Side-chain replacements in a minibinder against a Leptonema YceI family protein

The target is a YceI family protein from Leptonema.

Target sequence: MKFARILPAFFLIVGAPLMAQTPIFKLDPASTVKFHVQATLENVTGSFHTIELESIEFNGRPESLKGRLAVLIDSLETGKTKRDSHLKEADFFDVQKYPKAYVDVLGISEDDGDYYVHFALEIRGIRKEYQEPIQLKADWVGVQAKGTVVVNRKDFGVNGNILTNTIINDEVTLEYNIVLVR

Starting binder sequence: MSPDDRAEEAAELLLEGSQKSGDPERRRRLFEAAVILYAAALILDDEREVEEILEENRGAIEEARRVVAQ

This is the structural model for those sequences.
Amino acid sequence: MKFARILPAFFLIVGAPLMAQTPIFKLDPASTVKFHVQATLENVTGSFHTIELESIEFNGRPESLKGRLAVLIDSLETGKTKRDSHLKEADFFDVQKYPKAYVDVLGISEDDGDYYVHFALEIRGIRKEYQEPIQLKADWVGVQAKGTVVVNRKDFGVNGNILTNTIINDEVTLEYNIVLVR
Amino acid sequence: MSPDDRAEEAAELLLEGSQKSGDPERRRRLFEAAVILYAAALILDDEREVEEILEENRGAIEEARRVVAQ
Repeated sequence: MKFARILPAFFLIVGAPLMAQTPIFKLDPASTVKFHVQATLENVTGSFHTIELESIEFNGRPESLKGRLAVLIDSLETGKTKRDSHLKEADFFDVQKYPKAYVDVLGISEDDGDYYVHFALEIRGIRKEYQEPIQLKADWVGVQAKGTVVVNRKDFGVNGNILTNTIINDEVTLEYNIVLVR
Repeated sequence: MSPDDRAEEAAELLLEGSQKSGDPERRRRLFEAAVILYAAALILDDEREVEEILEENRGAIEEARRVVAQ
């Protein structure tokens, strides 16, 4: 009966997989998030001036891009102070309860040279997913992402009161131009 | 008081007057005036246009004031 021998341990030097590290990107101040809505008497355009990059995943290929942006509701400007105040109230964005809206980039696909973004919008704590065309350039130097989406404000509880709900159309065009630099 | 503030106050009065009206035609007219004045206060940039809308709706505003005072 032969005794089992203890085999010497082979130290296999397993190099950690060389994973592409996400560059440290910063949001460029030239980035914009705007909305456009039809209203009684005139159309309204607004901007959110404070946007925060909360997370990003990127391996050098545009299709790998994922991440989260926050948009500070209190940075809203439409060119009229009274309107801006009303939009921040409980019947609209309710900034005291929901100080931020969020955009989650869940995936990017490419078809015949065109890019498409799968993303979620979270406004007033209500989350909805979209798939839209996107103008995207993304490499190790930077990211440039442009596009639009049409949403229904009532899907997010952005209802207004009895008068403002009558004044403002339900459909809102969101327009973005996001620039990340190293 | 700015024209925007006066238009907003007038819109709120018109809305109250509409809600207190038993007559369907008066309810509709006062509500429509409330919508226009509120839109003027919130949408228009030019205070002179807001002032014009206030003047155009002076009769409805006075009517709403009487209804509310009952």

All structures and binding changes here were predicted by computer, not measured.

1. In the variant with Ile36→Met, Ala39→Glu and Ala41→Gly, the predicted bond with the target was much weaker than in the parent sequence, here the starting binder. No reliable bound structure emerged. In binder helix 2, Ile36 had only grazed the target, Ala39 had rested against target Thr40, Leu41 and Ile167, and the Ala41 backbone had hydrogen-bonded to target Lys80. A charge on that largely nonpolar patch or a helix-loosening glycine could have been responsible.

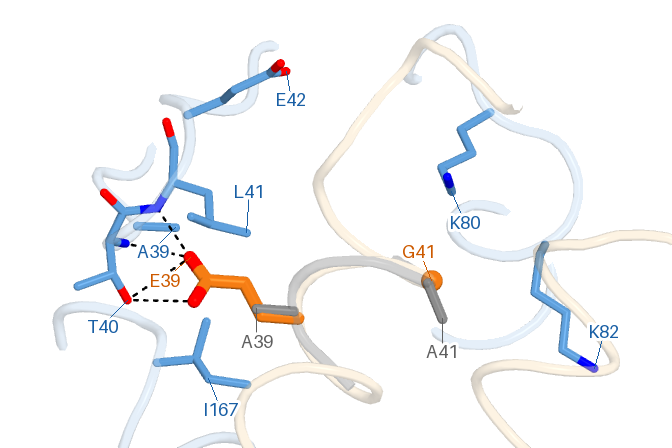
Ala39→Glu and Ala41→Gly near target Thr40, Leu41, Lys80 and Ile167, with old side chains gray, new ones orange and target residues blue. Here and below, any dashes link polar atoms that lie close in one sampled model; some don't hold up in repeat predictions, and the text doesn't count them.

2. The thing to know about Gln19→Glu, Leu42→Met and Asp45→Lys is that together they strengthened the predicted interaction. Binder loop residue Asp45 had sat near the like-charged target Glu42. Lys45 made a backbone hydrogen bond to that glutamate and touched target Gly79, although it lay near the positive target Arg83. Binder Met42 kept the leucine's contacts, and position 19 stayed off the interface. Relief of acid-acid repulsion was plausible but not isolated. This variant became the parent sequence.

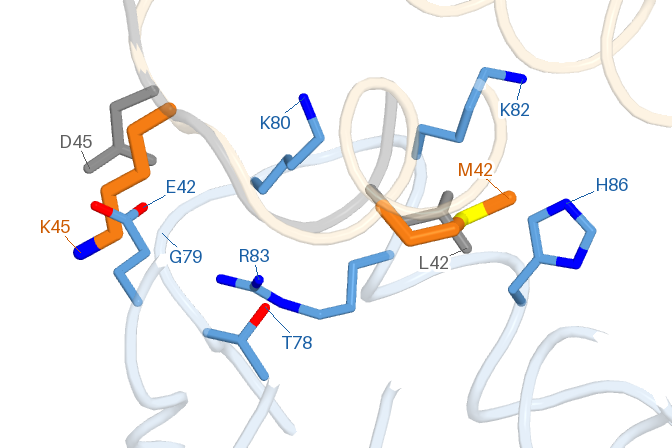
Leu42→Met and Asp45→Lys with target Glu42, Gly79, Lys82, Arg83 and His86.

3. In the Tyr38→Asn variant, modelled recognition of the target was poorer than in the parent sequence. From binder helix 2, the tyrosine had hydrogen-bonded to target Asn161 and Thr164 and packed against Leu163, Thr164 and Ile167. Asparagine kept only the Leu163 contact. It can hydrogen-bond too, but apparently lacked the reach and broad surface needed here.

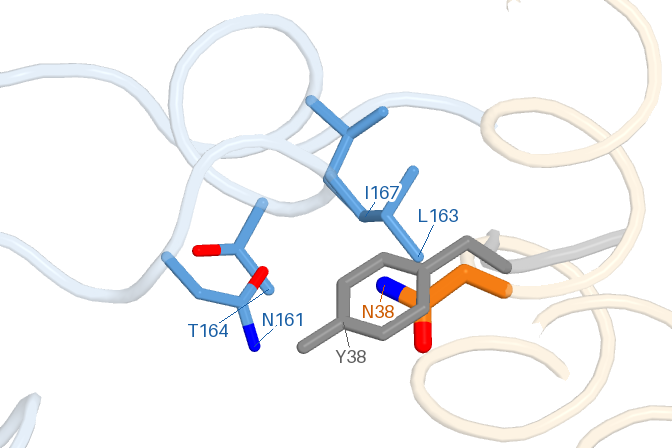
Tyr38→Asn with target Asn161, Leu163, Thr164 and Ile167.

4. Compared with the parent sequence, the binder carrying Met42→Pro showed a large loss of predicted affinity. Met42 had lain against target Lys82 and His86, with a backbone hydrogen bond to Arg83, whereas the proline variant could not be placed with confidence. Proline lacks an amide hydrogen and probably distorted the end of binder helix 2.

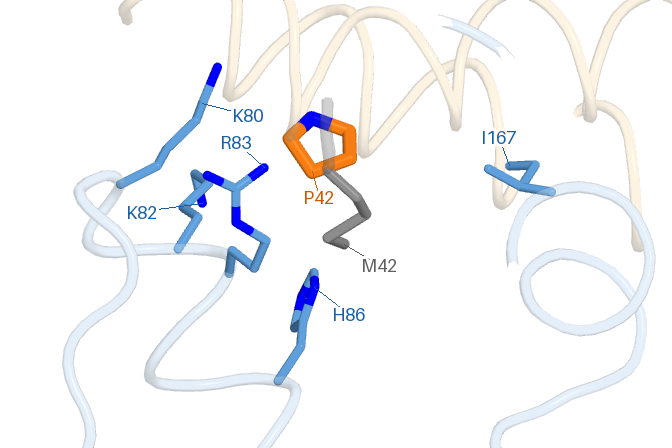
Met42→Pro with target Lys82, Arg83 and His86.

5. The variant with Phe31→Tyr, Tyr38→Ala and Ala40→Val was predicted to be a much weaker binder than the parent sequence. In binder helix 2, position 31 traded packing on target Ile162 for a hydrogen bond to Thr166, and position 40 remained marginal. Ala38 touched only target Leu163, giving up the tyrosine's hydrogen bonds. Given variant 3, the missing ring at 38 probably contributed.

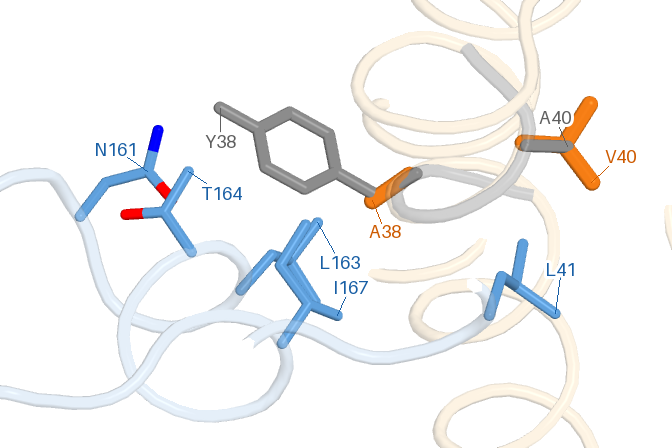
Tyr38→Ala and Ala40→Val with target Leu41, Asn161, Leu163, Thr164 and Ile167.

6. With Glu8→Leu and Ala60→Pro, the computed bond with the target was stronger than in the parent sequence. In binder helix 1, Glu8 had formed a salt bridge with target Lys82 and a hydrogen bond with His86. Leucine simply packed against both, while binder Tyr38 switched a hydrogen bond from target Asn161 to His86. A lysine's hydrocarbon stem and a histidine ring can suit a nonpolar partner, which is also cheaper to remove from water. Pro60, in binder helix 3, made no lasting contact. Both replacements were carried forward.

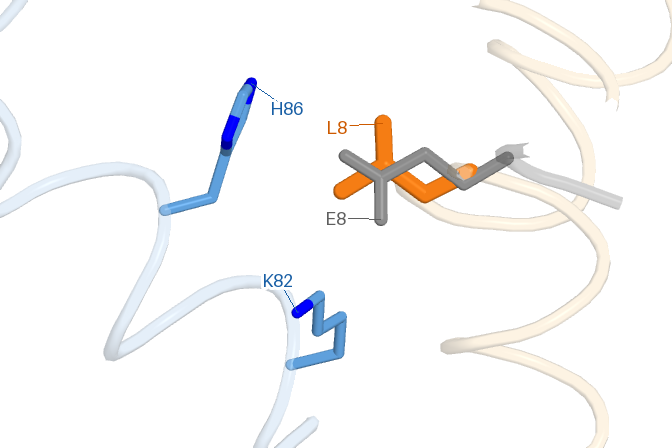
Glu8→Leu with target Lys82 and His86.

7. The thing to know about Leu44→Glu is that it left the predicted interaction essentially alone. This binder loop position lost its packing against target Leu41 but kept its backbone hydrogen bond to Lys80, and binder Ala39 picked up target Ile167. The backbone may have mattered more here than the side chain. The parent sequence kept leucine.

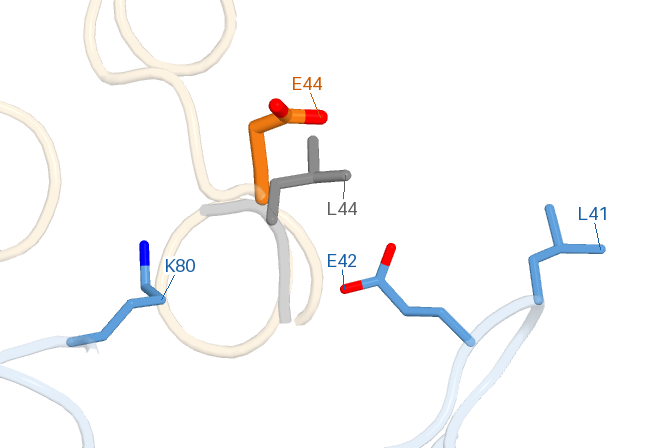
Leu44→Glu with target Leu41, Glu42 and Lys80.

8. In the variant with Asp4→Leu, Ala41→Glu and Lys45→Arg, predicted recognition was far poorer than in the parent sequence. No dependable complex was obtained. Binder Asp4, in helix 1, had formed a salt bridge with target Lys80, which also hydrogen-bonded to the binder's Ala41 backbone, while Lys45 had only brushed the target. Losing the salt bridge or crowding position 41 might have disrupted the fit around Lys80, but the replacements were not separated.

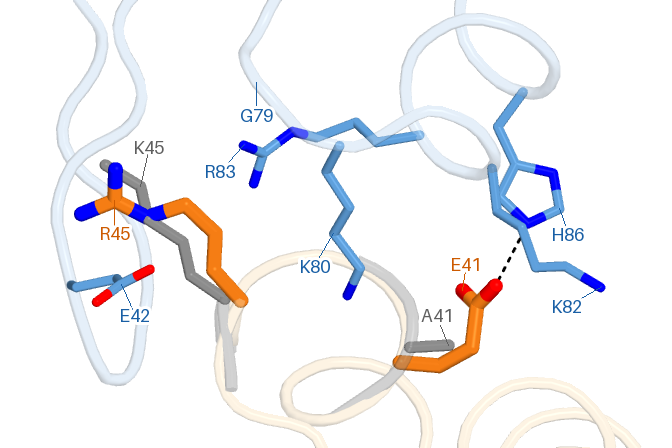
Lys45→Arg and Ala41→Glu with target Glu42, Lys80, Lys82 and Arg83.

9. Relative to the parent sequence, the binder carrying Leu8→Glu and Met42→Leu, both returns to starting residues, showed a loss of computed affinity. Glu8 recovered its polar bonds to target Lys82 and His86, but it and binder Tyr38 both stopped packing on His86. Binder Leu42 packed on target Lys82 and His86, where methionine had covered Arg83 and His86. Poorer coverage of the histidine may have mattered, though either replacement could have been the cause.

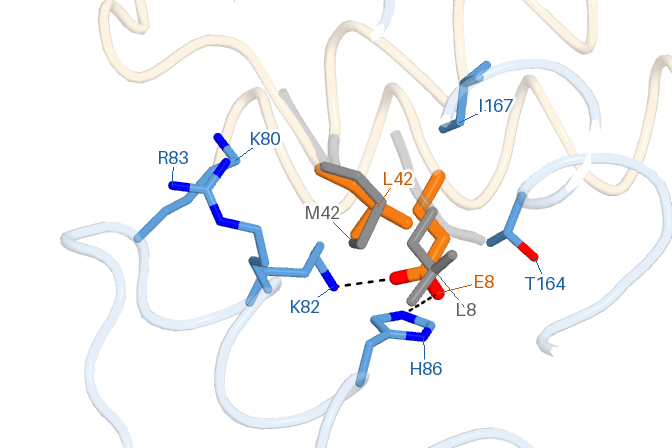
Met42→Leu and Leu8→Glu with target Lys82, Arg83 and His86.

10. The variant with Phe31→Val and Leu44→Asp was modelled as a much weaker binder than the parent sequence. Binder Phe31 had packed against target Leu163 and Thr166, which the short valine did not reach. Binder Asp44 gave up target Leu41 and Lys80 for a salt bridge with Arg83 and a backbone hydrogen bond to Glu42, bringing like charges together. Since glutamate had been tolerated at 44, charge alone seemed a less likely cause than the lost ring or the rearranged loop contacts.

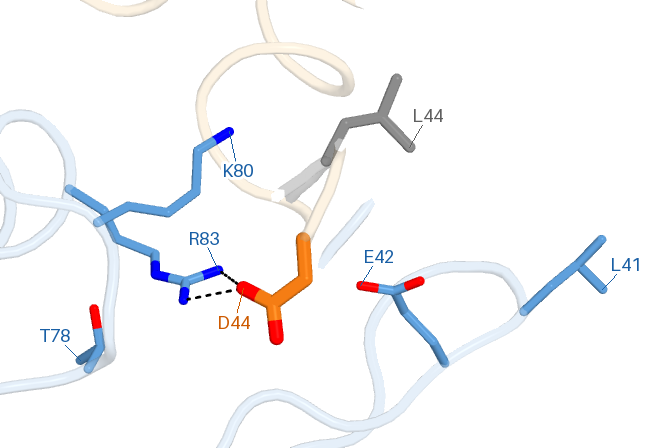
Leu44→Asp with target Leu41, Glu42, Lys80 and Arg83.

11. With Phe31→Leu and Tyr38→Gln, the predicted bond with the target was far weaker than in the parent sequence. Binder Leu31 only skimmed target Leu163. Binder Gln38 hydrogen-bonded to target Asn161 and still touched Leu163 and Ile167, but lost the tyrosine's hold on His86 and Thr164. Neither side chain appeared to cover the surface as the aromatic rings had, though their separate costs were unknown.

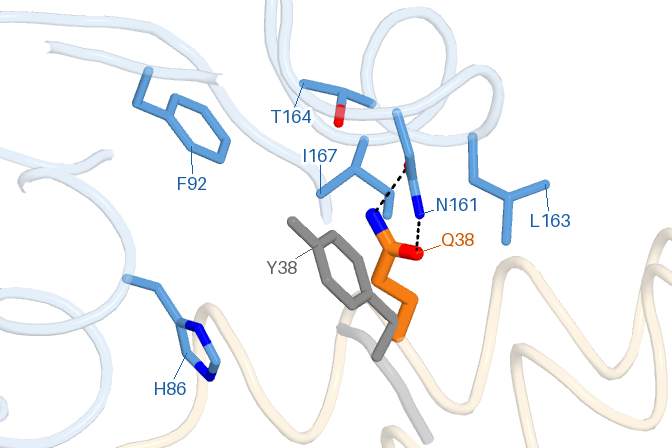
Tyr38→Gln with target His86, Asn161, Leu163, Thr164 and Ile167.

12. The thing to know about Glu12→Phe is that it strengthened the modelled interaction. The glutamate, a turn along binder helix 1 from Leu8, had made no sustained contact. Phenylalanine packed against target His86 and Asn161, binder Tyr38 regained its hydrogen bond to Asn161, and binder Met42 again touched target Lys82. The ring probably filled unused space between the two target segments. This variant became the parent sequence.

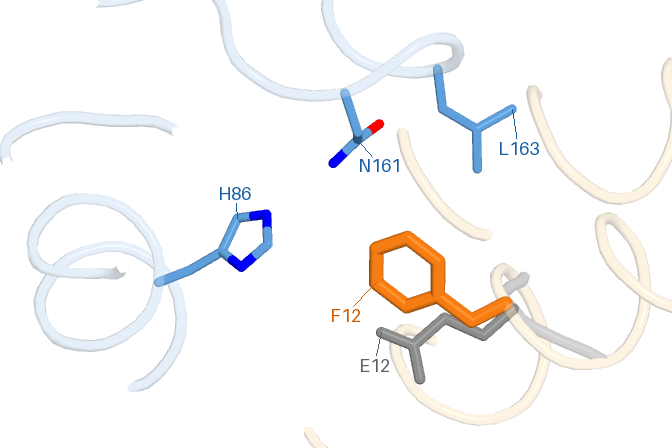
Glu12→Phe with target His86, Asn161 and Leu163.

13. In the variant with Leu15→Met, Val35→Tyr and Leu44→Asn, predicted recognition was much poorer than in the parent sequence. Binder Met15 kept the contacts with target Ile162 and Leu163, and binder Tyr35 added target Ile167 to Thr166. Binder Asn44 left target Leu41 and Lys80 to hydrogen-bond with Glu42 and Arg83, and binder Tyr38 lost its bond to target Asn161. The loop change resembled that in variant 10, but the bulkier residue at 35 could equally have disturbed the fit.

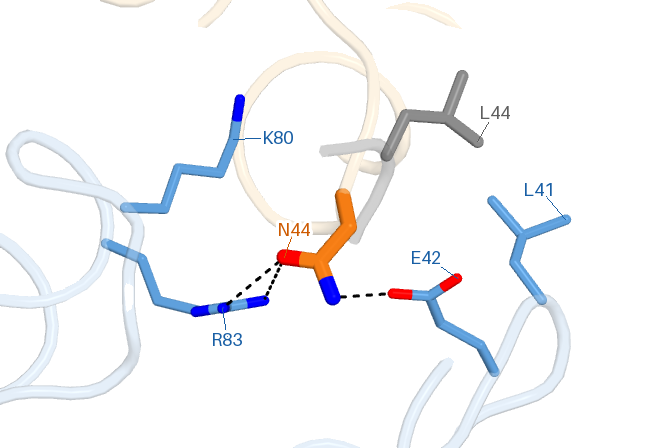
Leu44→Asn with target Leu41, Glu42, Lys80 and Arg83.

14. Compared with the parent sequence, the binder carrying Leu8→Glu alone showed a loss of predicted affinity. The salt bridge to target Lys82 and hydrogen bond to His86 returned, but position 8 no longer packed on His86, and binder Phe12 moved from target His86 and Asn161 to Leu163. This isolated the preference for leucine and suggested that nonpolar coverage of the histidine outweighed those polar bonds.

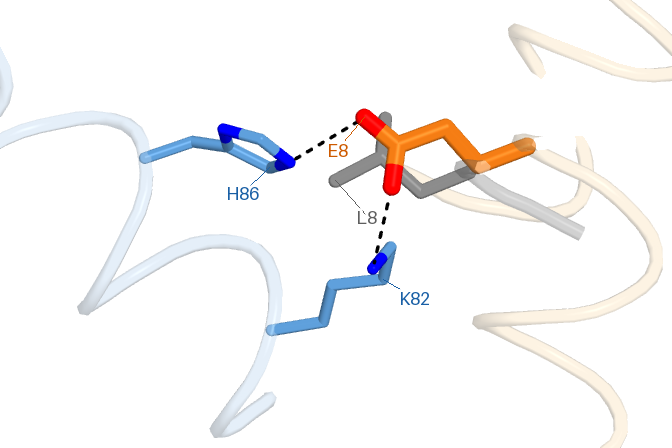
Leu8→Glu with target Lys82 and His86.

15. The variant with Leu8→Met, Leu15→Arg and Leu44→Met was about the same as the parent sequence in predicted binding. Each new residue kept its predecessor's target partners: Lys82 and His86 for Met8, Ile162 and Leu163 for Arg15, and Leu41 and Lys80 for Met44. Arginine's long stem presumably stood in for leucine, although offsetting effects could not be excluded. The parent sequence was retained.

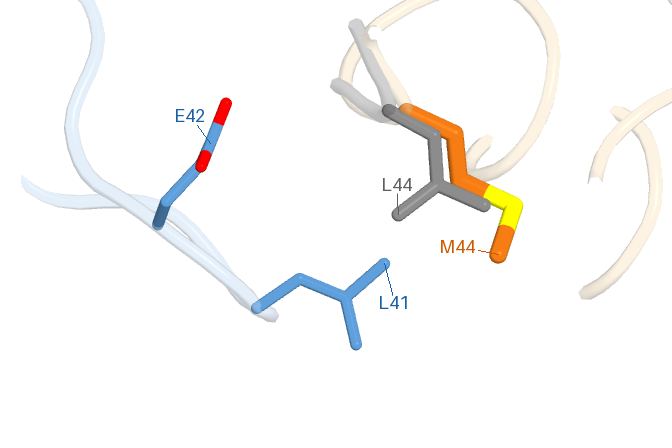
Leu44→Met with target Leu41 and Glu42.

The best design overall was variant 12, which carried Glu8→Leu, Glu12→Phe, Gln19→Glu, Leu42→Met, Asp45→Lys and Ala60→Pro. It was predicted to bind far better than the starting binder, with a confidently modelled interface.

Final binder sequence: MSPDDRALEAAFLLLEGSEKSGDPERRRRLFEAAVILYAAAMILKDEREVEEILEENRGPIEEARRVVAQ

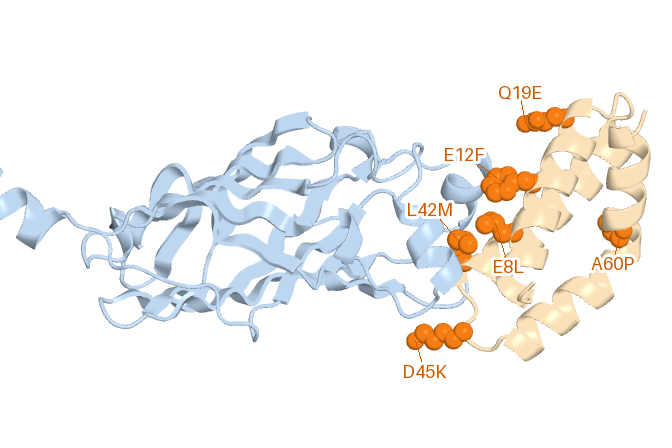
The whole final complex, with the target pale blue, the binder pale orange and side chains that differ from the start as orange spheres.

The predictions favored a binder that covered target His86 and the stretch from Asn161 to Ile167 with aromatic and nonpolar side chains. Tyrosine at binder position 38 bridged both regions through packing and hydrogen bonds. Around His86, the preferred residues were leucine at 8 (or possibly methionine), phenylalanine at 12 and methionine at 42, though the last was never isolated from leucine. Binder Leu15, Phe31, Ala34 and Val35 covered target Ile162, Leu163 and Thr166, and Ile43 reached Ile167. At the positively charged target Lys80 and Lys82, the best design kept salt bridges from binder Asp4 and Asp5, along with backbone hydrogen bonds from positions 41 and 44 to Lys80.

The predictions went against glutamate at binder position 8, proline at 42 and a smaller residue at 38. Less certainly, because these came in combinations, they disfavored replacing Phe31, Asp4 or the alanines at 39 and 41, and placing a short polar residue at 44 or an acid at 45 near target Glu42. On this target, an added salt bridge or hydrogen bond was no guarantee of better predicted binding when it came at the expense of packing.